The starting design was an antibody Fv that sat on a patch of helices and loops of a tetratricopeptide repeat protein from an unclassified Wolbachia. The target sequence may be just one domain of that protein.

Target: MFSRSLTGSKKHYDSDHFEIVKPLANLGTVYGTLGDPQKAKELFERALPIFEKHYGSGHVQVAKLLANLGIAYGALGDHKKQEELLEQALPIFEKHYGPDHPEVAKLLAELDDI

Starting design: VH: QVQLVQSGAEVKKPGSSVKVSCKASGYTFTDHDMHWVRQAPGQGLEWMGWIYPEDDSIQYNEKFKGRVTITADKSTSTAYMELSSLRSEDTAVYYCAREYGGLLYWGQGTTVTVSS VL: DIQMTQSPSSLSASVGDRVTITCKASQNINKELAWYQQKPGKAPKSLISSATTLQSGVPSRFSGSGSGTDFTLTISSLQPEDFATYFCQQDYSAPWTFGQGTKVEIK

In silico complex, binder last:
Amino acid sequence: MFSRSLTGSKKHYDSDHFEIVKPLANLGTVYGTLGDPQKAKELFERALPIFEKHYGSGHVQVAKLLANLGIAYGALGDHKKQEELLEQALPIFEKHYGPDHPEVAKLLAELDDI
Amino acid sequence: QVQLVQSGAEVKKPGSSVKVSCKASGYTFTDHDMHWVRQAPGQGLEWMGWIYPEDDSIQYNEKFKGRVTITADKSTSTAYMELSSLRSEDTAVYYCAREYGGLLYWGQGTTVTVSS
Amino acid sequence: DIQMTQSPSSLSASVGDRVTITCKASQNINKELAWYQQKPGKAPKSLISSATTLQSGVPSRFSGSGSGTDFTLTISSLQPEDFATYFCQQDYSAPWTFGQGTKVEIK
Repeated sequence: MFSRSLTGSKKHYDSDHFEIVKPLANLGTVYGTLGDPQKAKELFERALPIFEKHYGSGHVQVAKLLANLGIAYGALGDHKKQEELLEQALPIFEKHYGPDHPEVAKLLAELDDI
Repeated sequence: QVQLVQSGAEVKKPGSSVKVSCKASGYTFTDHDMHWVRQAPGQGLEWMGWIYPEDDSIQYNEKFKGRVTITADKSTSTAYMELSSLRSEDTAVYYCAREYGGLLYWGQGTTVTVSS
Repeated sequence: DIQMTQSPSSLSASVGDRVTITCKASQNINKELAWYQQKPGKAPKSLISSATTLQSGVPSRFSGSGSGTDFTLTISSLQPEDFATYFCQQDYSAPWTFGQGTKVEIK
């Protein structure tokens, strides 16, 4: 069972509190490492709209969060969603890093392994 | 309010270098890409490169690779563009521009004149 | 490099006229196109992102359309403050390239 902020909590510190959400994304990565991809997924999904507002759509930090979310979906057995999210992140990585950068190669390798 | 304040106009001789500064305020400097774009008199706009100050990721326009260096100083929220081996065709207005959501937010421009 | 070609290079128009400016990319750029307005002695101002998305504060007489290689900026009823040079720009792949500009002048 995912423990989440109550609706009122979202309203009290939402939209402009990126500093609160950034630790949630980091915590999502920790839950992924600990073998709890359901919790990782839930934390990444909560963080994503706030990252999009803070960074703007098409930003590399949003793409990193999309890739992490995709990996969480894959760990939960949803490989179609994993592929969709990694493919969404790939052009942003290529634009930001350039096509020959190791981060792009890592993302391509993840896509090949699906 | 986002503001980008650039250093003042410069007159340079061929073969020298110029370094233009761009001080950012009104947003978190490290979180958004900073572009450099120039405009020669009566001409269109030419993208020179960008830097992401969070991790110093950089891309350059290949046309300028080897002559342009873009840097960022997080402690002063200031981006820099240095262009070396100046030629008369480098005479232009040089702009910094902060990107958000696929939109550029421009500084006031810095006129660089290269003449003998 | 992706080449961006604007048409026309300049035009003369009267207040109230409908103005159409086109931008052609040398390859498919999906909708990765922005439009900018620039007045003499000023920095460019963003008008439209992603081919069609009007920036907040930009008058609704401005609109953008197109995808792939062919894009259009339209000013439905030209106002005195709209006499300027307009640029398209692709942000599909580096280097980010601009059209050569279209100067809109008073007739």

All structures here were computed, and the binding outcomes were drawn from those structures, not from measurements. Numbering is sequential along each chain. H: and L: mark the binder's heavy and light chains, and unprefixed numbered residues are the target's.

In CDR-H1, H:Asp31 hydrogen-bonded to His54 and, through its backbone, to His59, while H:His32 rested on Tyr55. In CDR-H2, H:Tyr52 lay against His59, Val60 and His96 and hydrogen-bonded to Gln61. H:Trp50 and H:Ser57 also pressed on His96, and H:Gln59 bonded to the backbone of Lys95 and His96. From CDR-H3, H:Tyr100 reached Lys53, Tyr55 and Gly56. The light chain met Lys95 through L:Glu32, L:Asp91 and L:Trp96. Each variant was compared with its parent, the best design up to then.

According to the structural model, H:Glu54 to Asp with H:Gly101 to Trp greatly decreased binding. H:Glu54 had only brushed Gln61, and H:Gly101 had grazed Tyr55, Gly56 and Ser57. The variant could not be placed reliably on the target. An indole may not fit where glycine sat so near the surface, though the shorter acid could also have contributed.

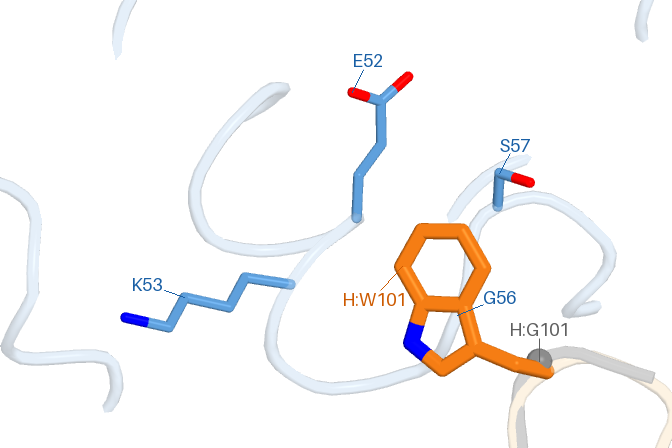
H:Gly101 to Trp near Glu52, Lys53, Gly56 and Ser57, with the old side chain gray, the new one orange and the target's residues blue. Each close-up shows one of several predicted models, with close polar atoms joined by dashes; the text follows the consensus of the predictions, so the two can differ.

Per the model, L:Asp91 to Arg with L:Tyr92 to Trp probably lowered affinity. The backbone hydrogen bond from position 91 to Lys95 faded to a glancing contact, and the new tryptophan was as peripheral as the tyrosine. H:Tyr100 gained contact with His54, but H:Gln59 lost its bond to His96. Repulsion between arginine and Lys95 was a plausible, untested cause.

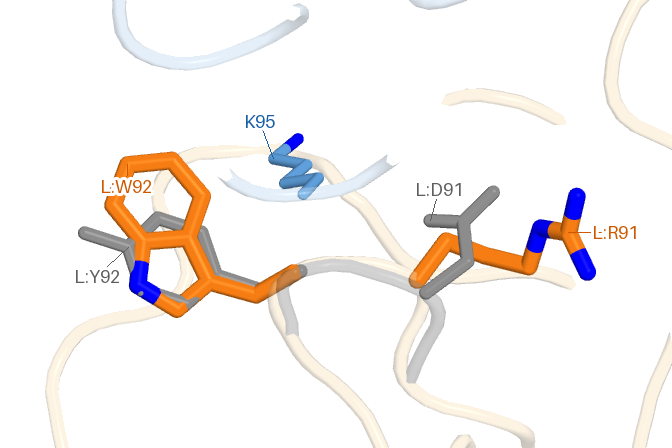
L:Asp91 to Arg and L:Tyr92 to Trp beside Lys95, with the old binder laid onto the new pose.

Next came H:Tyr52 to Phe with L:Tyr92 to Asp, which was predicted to hurt binding badly. No dependable pose emerged. Phenylalanine kept the ring that had covered His59, Val60 and His96, but lacked the hydroxyl to bond with Gln61. That made it the likelier cause, although L:Tyr92, which had only skimmed Lys95, changed too.

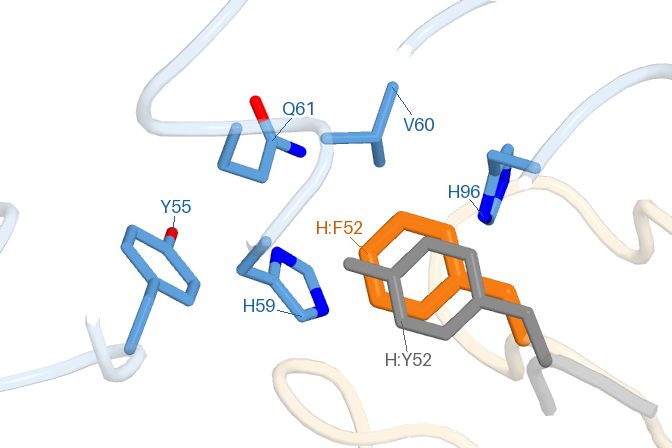
H:Tyr52 to Phe among Tyr55, His59, Val60, Gln61 and His96.

The H:Ser57 to Thr variant was classed as neutral for predicted affinity. Both small hydroxyl side chains leaned on His96, and the extra methyl group found no new partner. The starting design remained the parent.

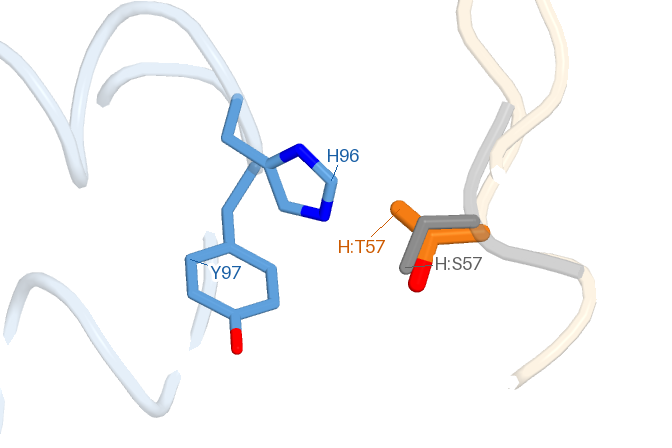
H:Ser57 to Thr beside His96 and Tyr97.

Set against the parent, the variant with L:Asp91 to Asn and L:Trp96 to Asp was predicted to bind tighter. Asparagine preserved the backbone bond to Lys95. Aspartate made no lasting contact where tryptophan had lain against that lysine, and the L:Glu32 salt bridge disappeared. These contacts did not explain the gain. Both edits were carried forward.

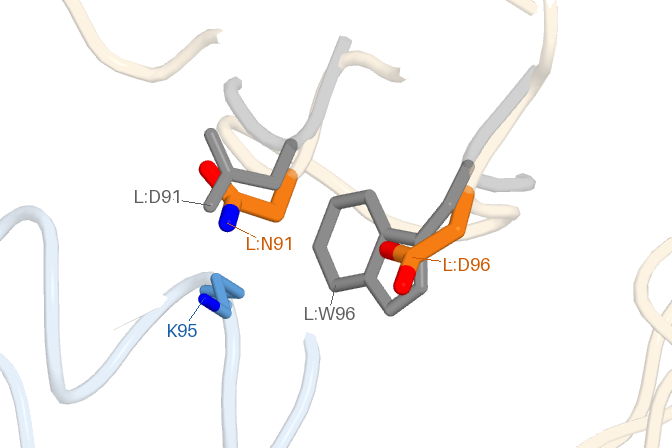
L:Asp91 to Asn and L:Trp96 to Asp around Lys95.

Upon changing H:His32 to Phe, the modelled complex formed more readily. In this parent, the histidine had rested on Tyr55 and hydrogen-bonded to its backbone. Phenylalanine gave up the bond but lay against both His54 and Tyr55, suggesting that a larger nonpolar face suited these two rings better. The edit was kept.

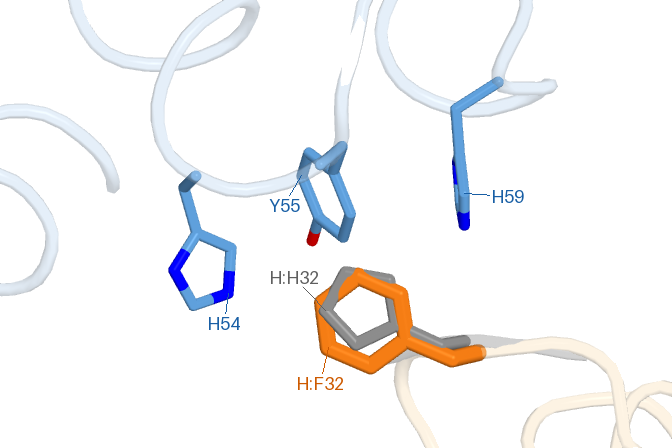
H:His32 to Phe next to His54, Tyr55 and His59.

In the structural model, H:Asp31 to Glu left binding essentially unaffected. Glutamate retained the charge, the bonds to His54 and His59 and the contact with Tyr55. It also settled against His54 as H:Phe32 lost that contact, so the extra length seemed to bring only a trade. The parent kept its aspartate.

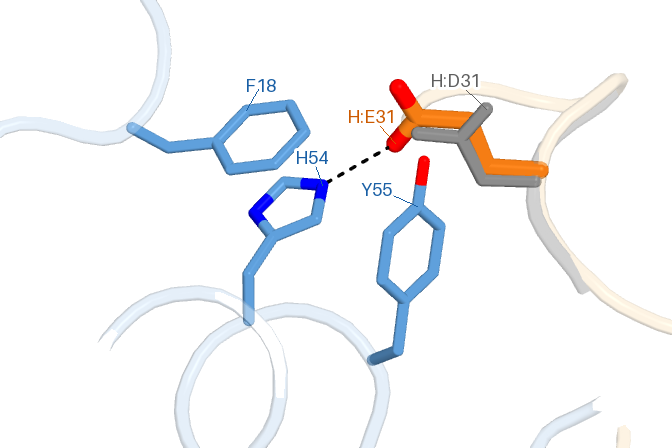
H:Asp31 to Glu near Phe18, His54 and Tyr55.

The model indicated that H:Phe32 to Leu with H:Tyr52 to Trp probably lowered affinity sharply. The variant had no trustworthy pose. Leucine removed the flat ring that had met His54 and Tyr55, while tryptophan brought more bulk and different hydrogen-bonding geometry to the spot by His59, Val60 and Gln61. Either could have been responsible.

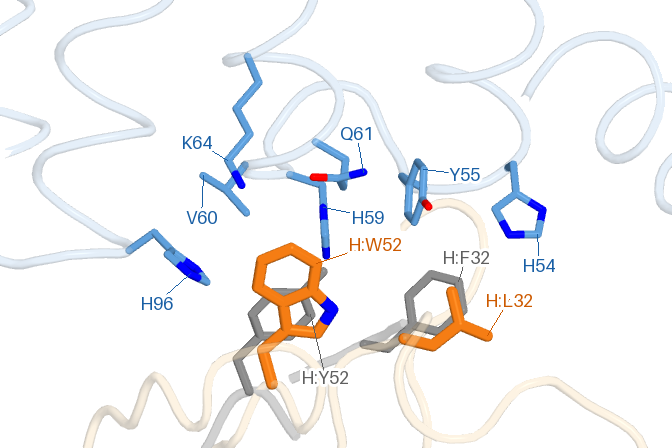
H:Tyr52 to Trp and H:Phe32 to Leu with His54, Tyr55, His59, Val60, Gln61, Lys64 and His96.

As for L:Ser93 to Gly with L:Asp96 to Asn, the pair made no real difference to predicted binding. In the current parent, L:Ser93 grazed Lys95 and L:Asp96 had come to form a salt bridge with it. Neither replacement held a contact, which suggested that this salt bridge contributed little. The edits were not kept.

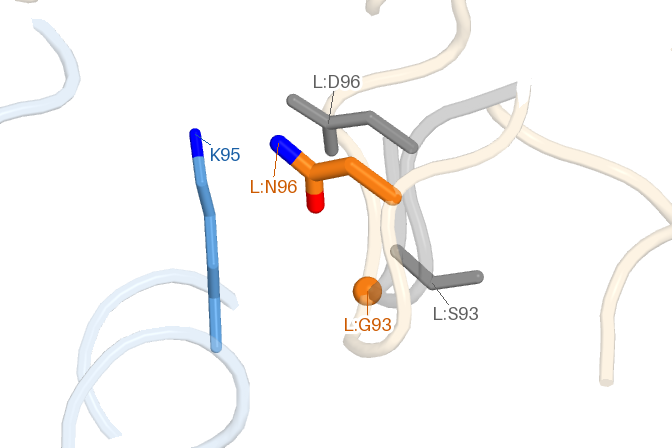
L:Asp96 to Asn and L:Ser93 to Gly near Lys95.

The variant combining H:Ser57 to Thr and H:Tyr100 to His was classed as affinity-enhancing in the prediction. Threonine stayed against His96 but lost a hydrogen bond that serine had made to it in this parent. Tyrosine had bonded to the Lys53 backbone and covered His54, Tyr55 and Gly56, whereas the smaller histidine bonded to the His54 backbone. Threonine's earlier neutrality hinted that histidine mattered more, though that test used another parent. Both edits went forward.

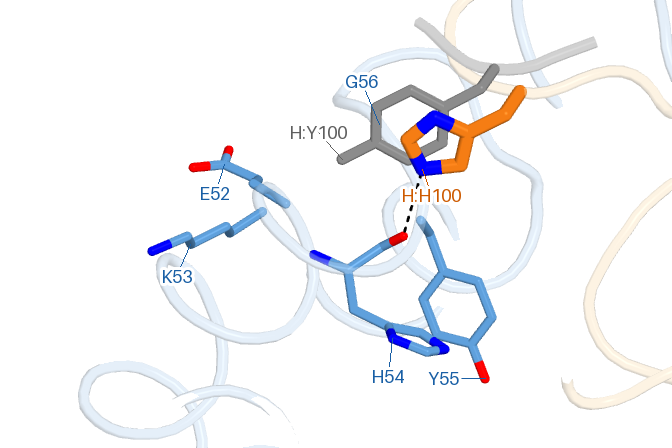
H:Tyr100 to His beside Glu52, Lys53, His54, Tyr55 and Gly56.

Compared with the parent, the H:Tyr52 to Arg variant was expected to bind far more weakly. No reliable pose was found. This single edit isolated the position: a flexible, positive side chain apparently could not replace a ring that fitted against His59, Val60 and His96 while bonding to Gln61.

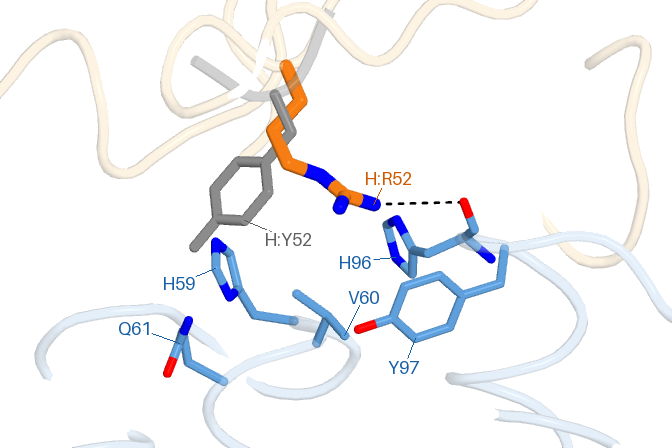
H:Tyr52 to Arg among His59, Val60, Gln61, His96 and Tyr97.

With H:Trp50 to Ala and H:Gln59 to Glu, the computed complex formed much less readily. Alanine fell short of His96, which the indole had covered. Glutamate merely brushed Lys95, where glutamine had bonded to the backbone of Lys95 and His96. A carboxylate cannot donate hydrogen bonds as an amide does, which may explain that loss, but the two edits' effects could not be separated.

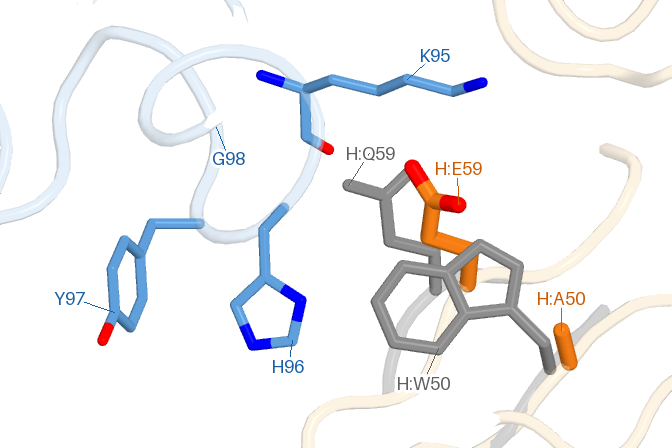
H:Gln59 to Glu and H:Trp50 to Ala near Lys95, His96, Tyr97 and Gly98.

According to the structural model, H:Asp31 to Asn decreased binding by a large margin. Asparagine kept the bonds to His54 and His59 and the contact with Tyr55, so the contacts offered no explanation. Since glutamate had been tolerated, the negative charge may have been what mattered, perhaps by strengthening the bond to His54.

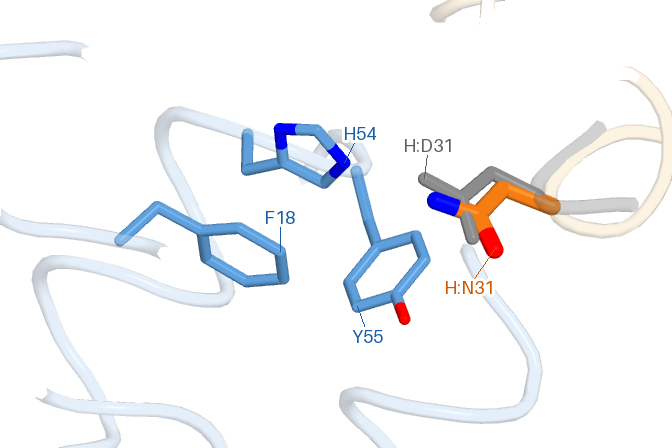
H:Asp31 to Asn near Phe18, His54 and Tyr55.

Per the model, H:Asp33 to Glu with H:Thr57 to Gln probably boosted affinity. Position 33 only skimmed His96 with either acid. The longer glutamine reached Tyr97 as well as His96, and neighboring H:Asp55 gained a hydrogen bond to His96. Fuller coverage of this patch may have helped, though neither edit was tested alone. This variant became the parent.

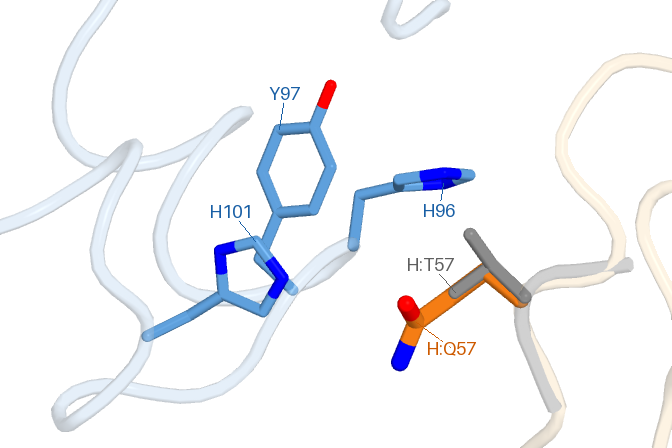
H:Thr57 to Gln beside His96, Tyr97 and His101.

Then H:Asp31 to Asn was tried on the new parent, and it was predicted to hurt binding, though less severely than before. The contacts with His54, Tyr55 and His59 again survived, which once more pointed to the missing charge.

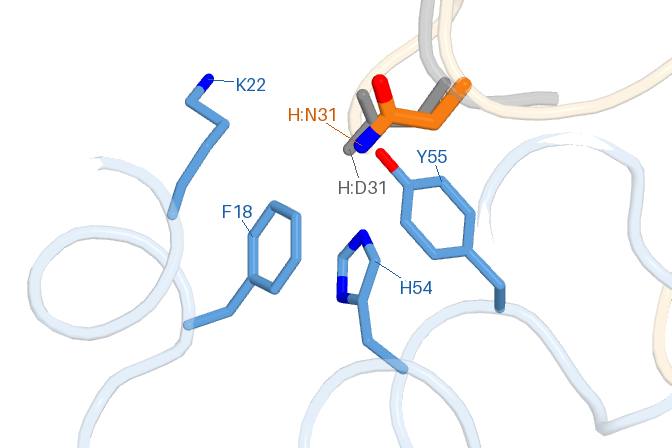
H:Asp31 to Asn with Phe18, Lys22, His54 and Tyr55.

The variant carrying H:Tyr52 to Pro and H:Glu54 to Tyr was classed as strongly reducing predicted affinity. Proline touched only His96. The new tyrosine, replacing a glutamate that had brushed Gln61, took over the contacts with His59, Val60 and His96, but not the Gln61 hydrogen bond. H:Trp50 also lost His96. A restored bond from H:Gln59 to His96 and a salt bridge from L:Asp96 to Lys95 apparently could not compensate.

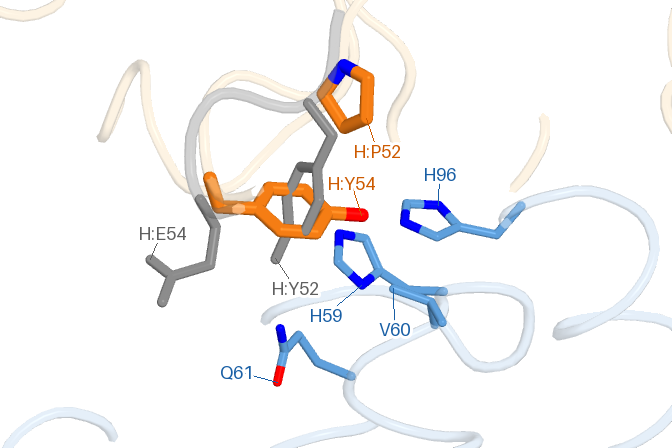
H:Tyr52 to Pro and H:Glu54 to Tyr among His59, Val60, Gln61 and His96.

Relative to the parent, the H:Asp31 to Gln variant was predicted to bind more weakly. Glutamine preserved the same contacts with His54, Tyr55 and His59. Both amides had now fallen short while the longer acid had held level, suggesting that charge counted for more than length here.

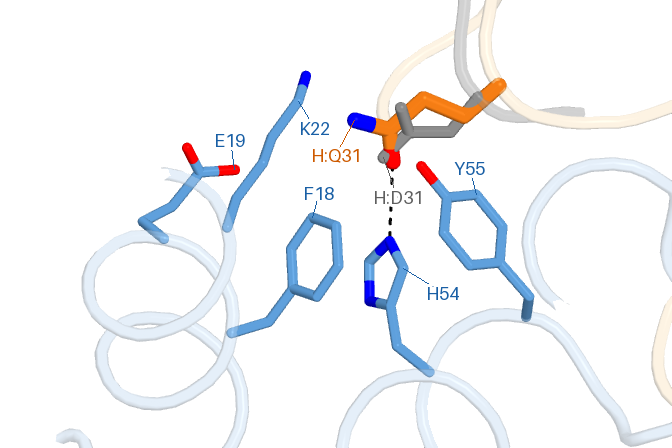
H:Asp31 to Gln near Phe18, Glu19, Lys22, His54 and Tyr55.

Upon changing H:Asp55 to Ala and L:Tyr92 to Phe, the modelled complex formed far less readily. The variant had no dependable pose. Alanine could not make the aspartate's hydrogen bond to His96, which seemed a greater loss than a hydroxyl on a ring that only grazed Lys95. However, every variant that altered L:Tyr92 had fared poorly, always with a second edit, so a role for it remained possible.

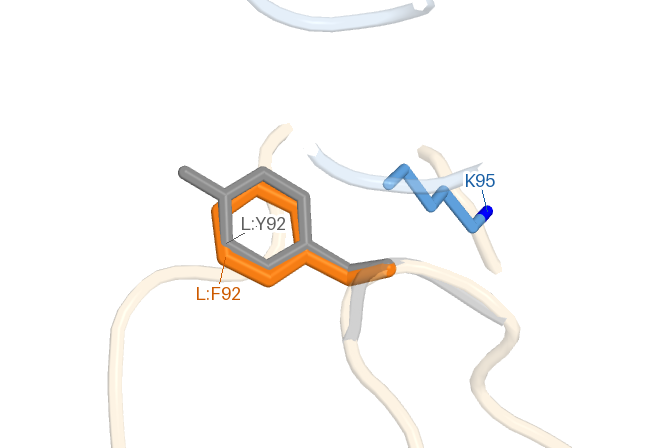
L:Tyr92 to Phe near Lys95, with the variant laid onto the earlier design's pose.

The best design overall was the one produced by H:Asp33 to Glu with H:Thr57 to Gln. It also carried H:Phe32, H:His100, L:Asn91 and L:Asp96 from earlier parents. It was predicted to bind far better than the start, with a confidently modelled interface in which H:His100 now rested on Tyr55.

Final design: VH: QVQLVQSGAEVKKPGSSVKVSCKASGYTFTDFEMHWVRQAPGQGLEWMGWIYPEDDQIQYNEKFKGRVTITADKSTSTAYMELSSLRSEDTAVYYCAREHGGLLYWGQGTTVTVSS VL: DIQMTQSPSSLSASVGDRVTITCKASQNINKELAWYQQKPGKAPKSLISSATTLQSGVPSRFSGSGSGTDFTLTISSLQPEDFATYFCQQNYSAPDTFGQGTKVEIK

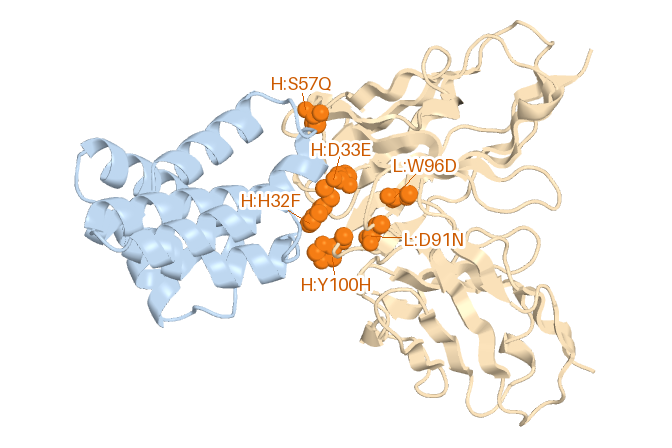
The whole final complex, with the target pale blue, the binder pale orange and the side chains that differ from the start as orange spheres.

For this target, the predictions favored a binder whose heavy chain held two aromatic-rich patches. At His54 and Tyr55, they favored an acid at H:31, either aspartate or glutamate, and phenylalanine over histidine at H:32. Histidine at H:100 also suited this patch, although it arrived with another edit.

Around His59, Val60, Gln61 and His96, they favored tyrosine at H:52, offering both a ring to pack and a hydroxyl to bond. Every variant that replaced it fared far worse, although only arginine was tested alone. The best design surrounded His96 with tryptophan at H:50, aspartate at H:55 and a glutamine at H:57 long enough to reach Tyr97, while glutamine at H:59 bonded to the Lys95 backbone. The support for these came from paired edits. The light chain's main contact was a backbone bond from L:91 to Lys95, and salt bridges to that lysine appeared dispensable.

The clearest changes to avoid were a neutral amide at H:31 and the loss of tyrosine at H:52. With less certainty, the predictions also disfavored bulk at H:101, arginine at L:91, an acid at H:59, and trimming H:50 or H:55 to alanine.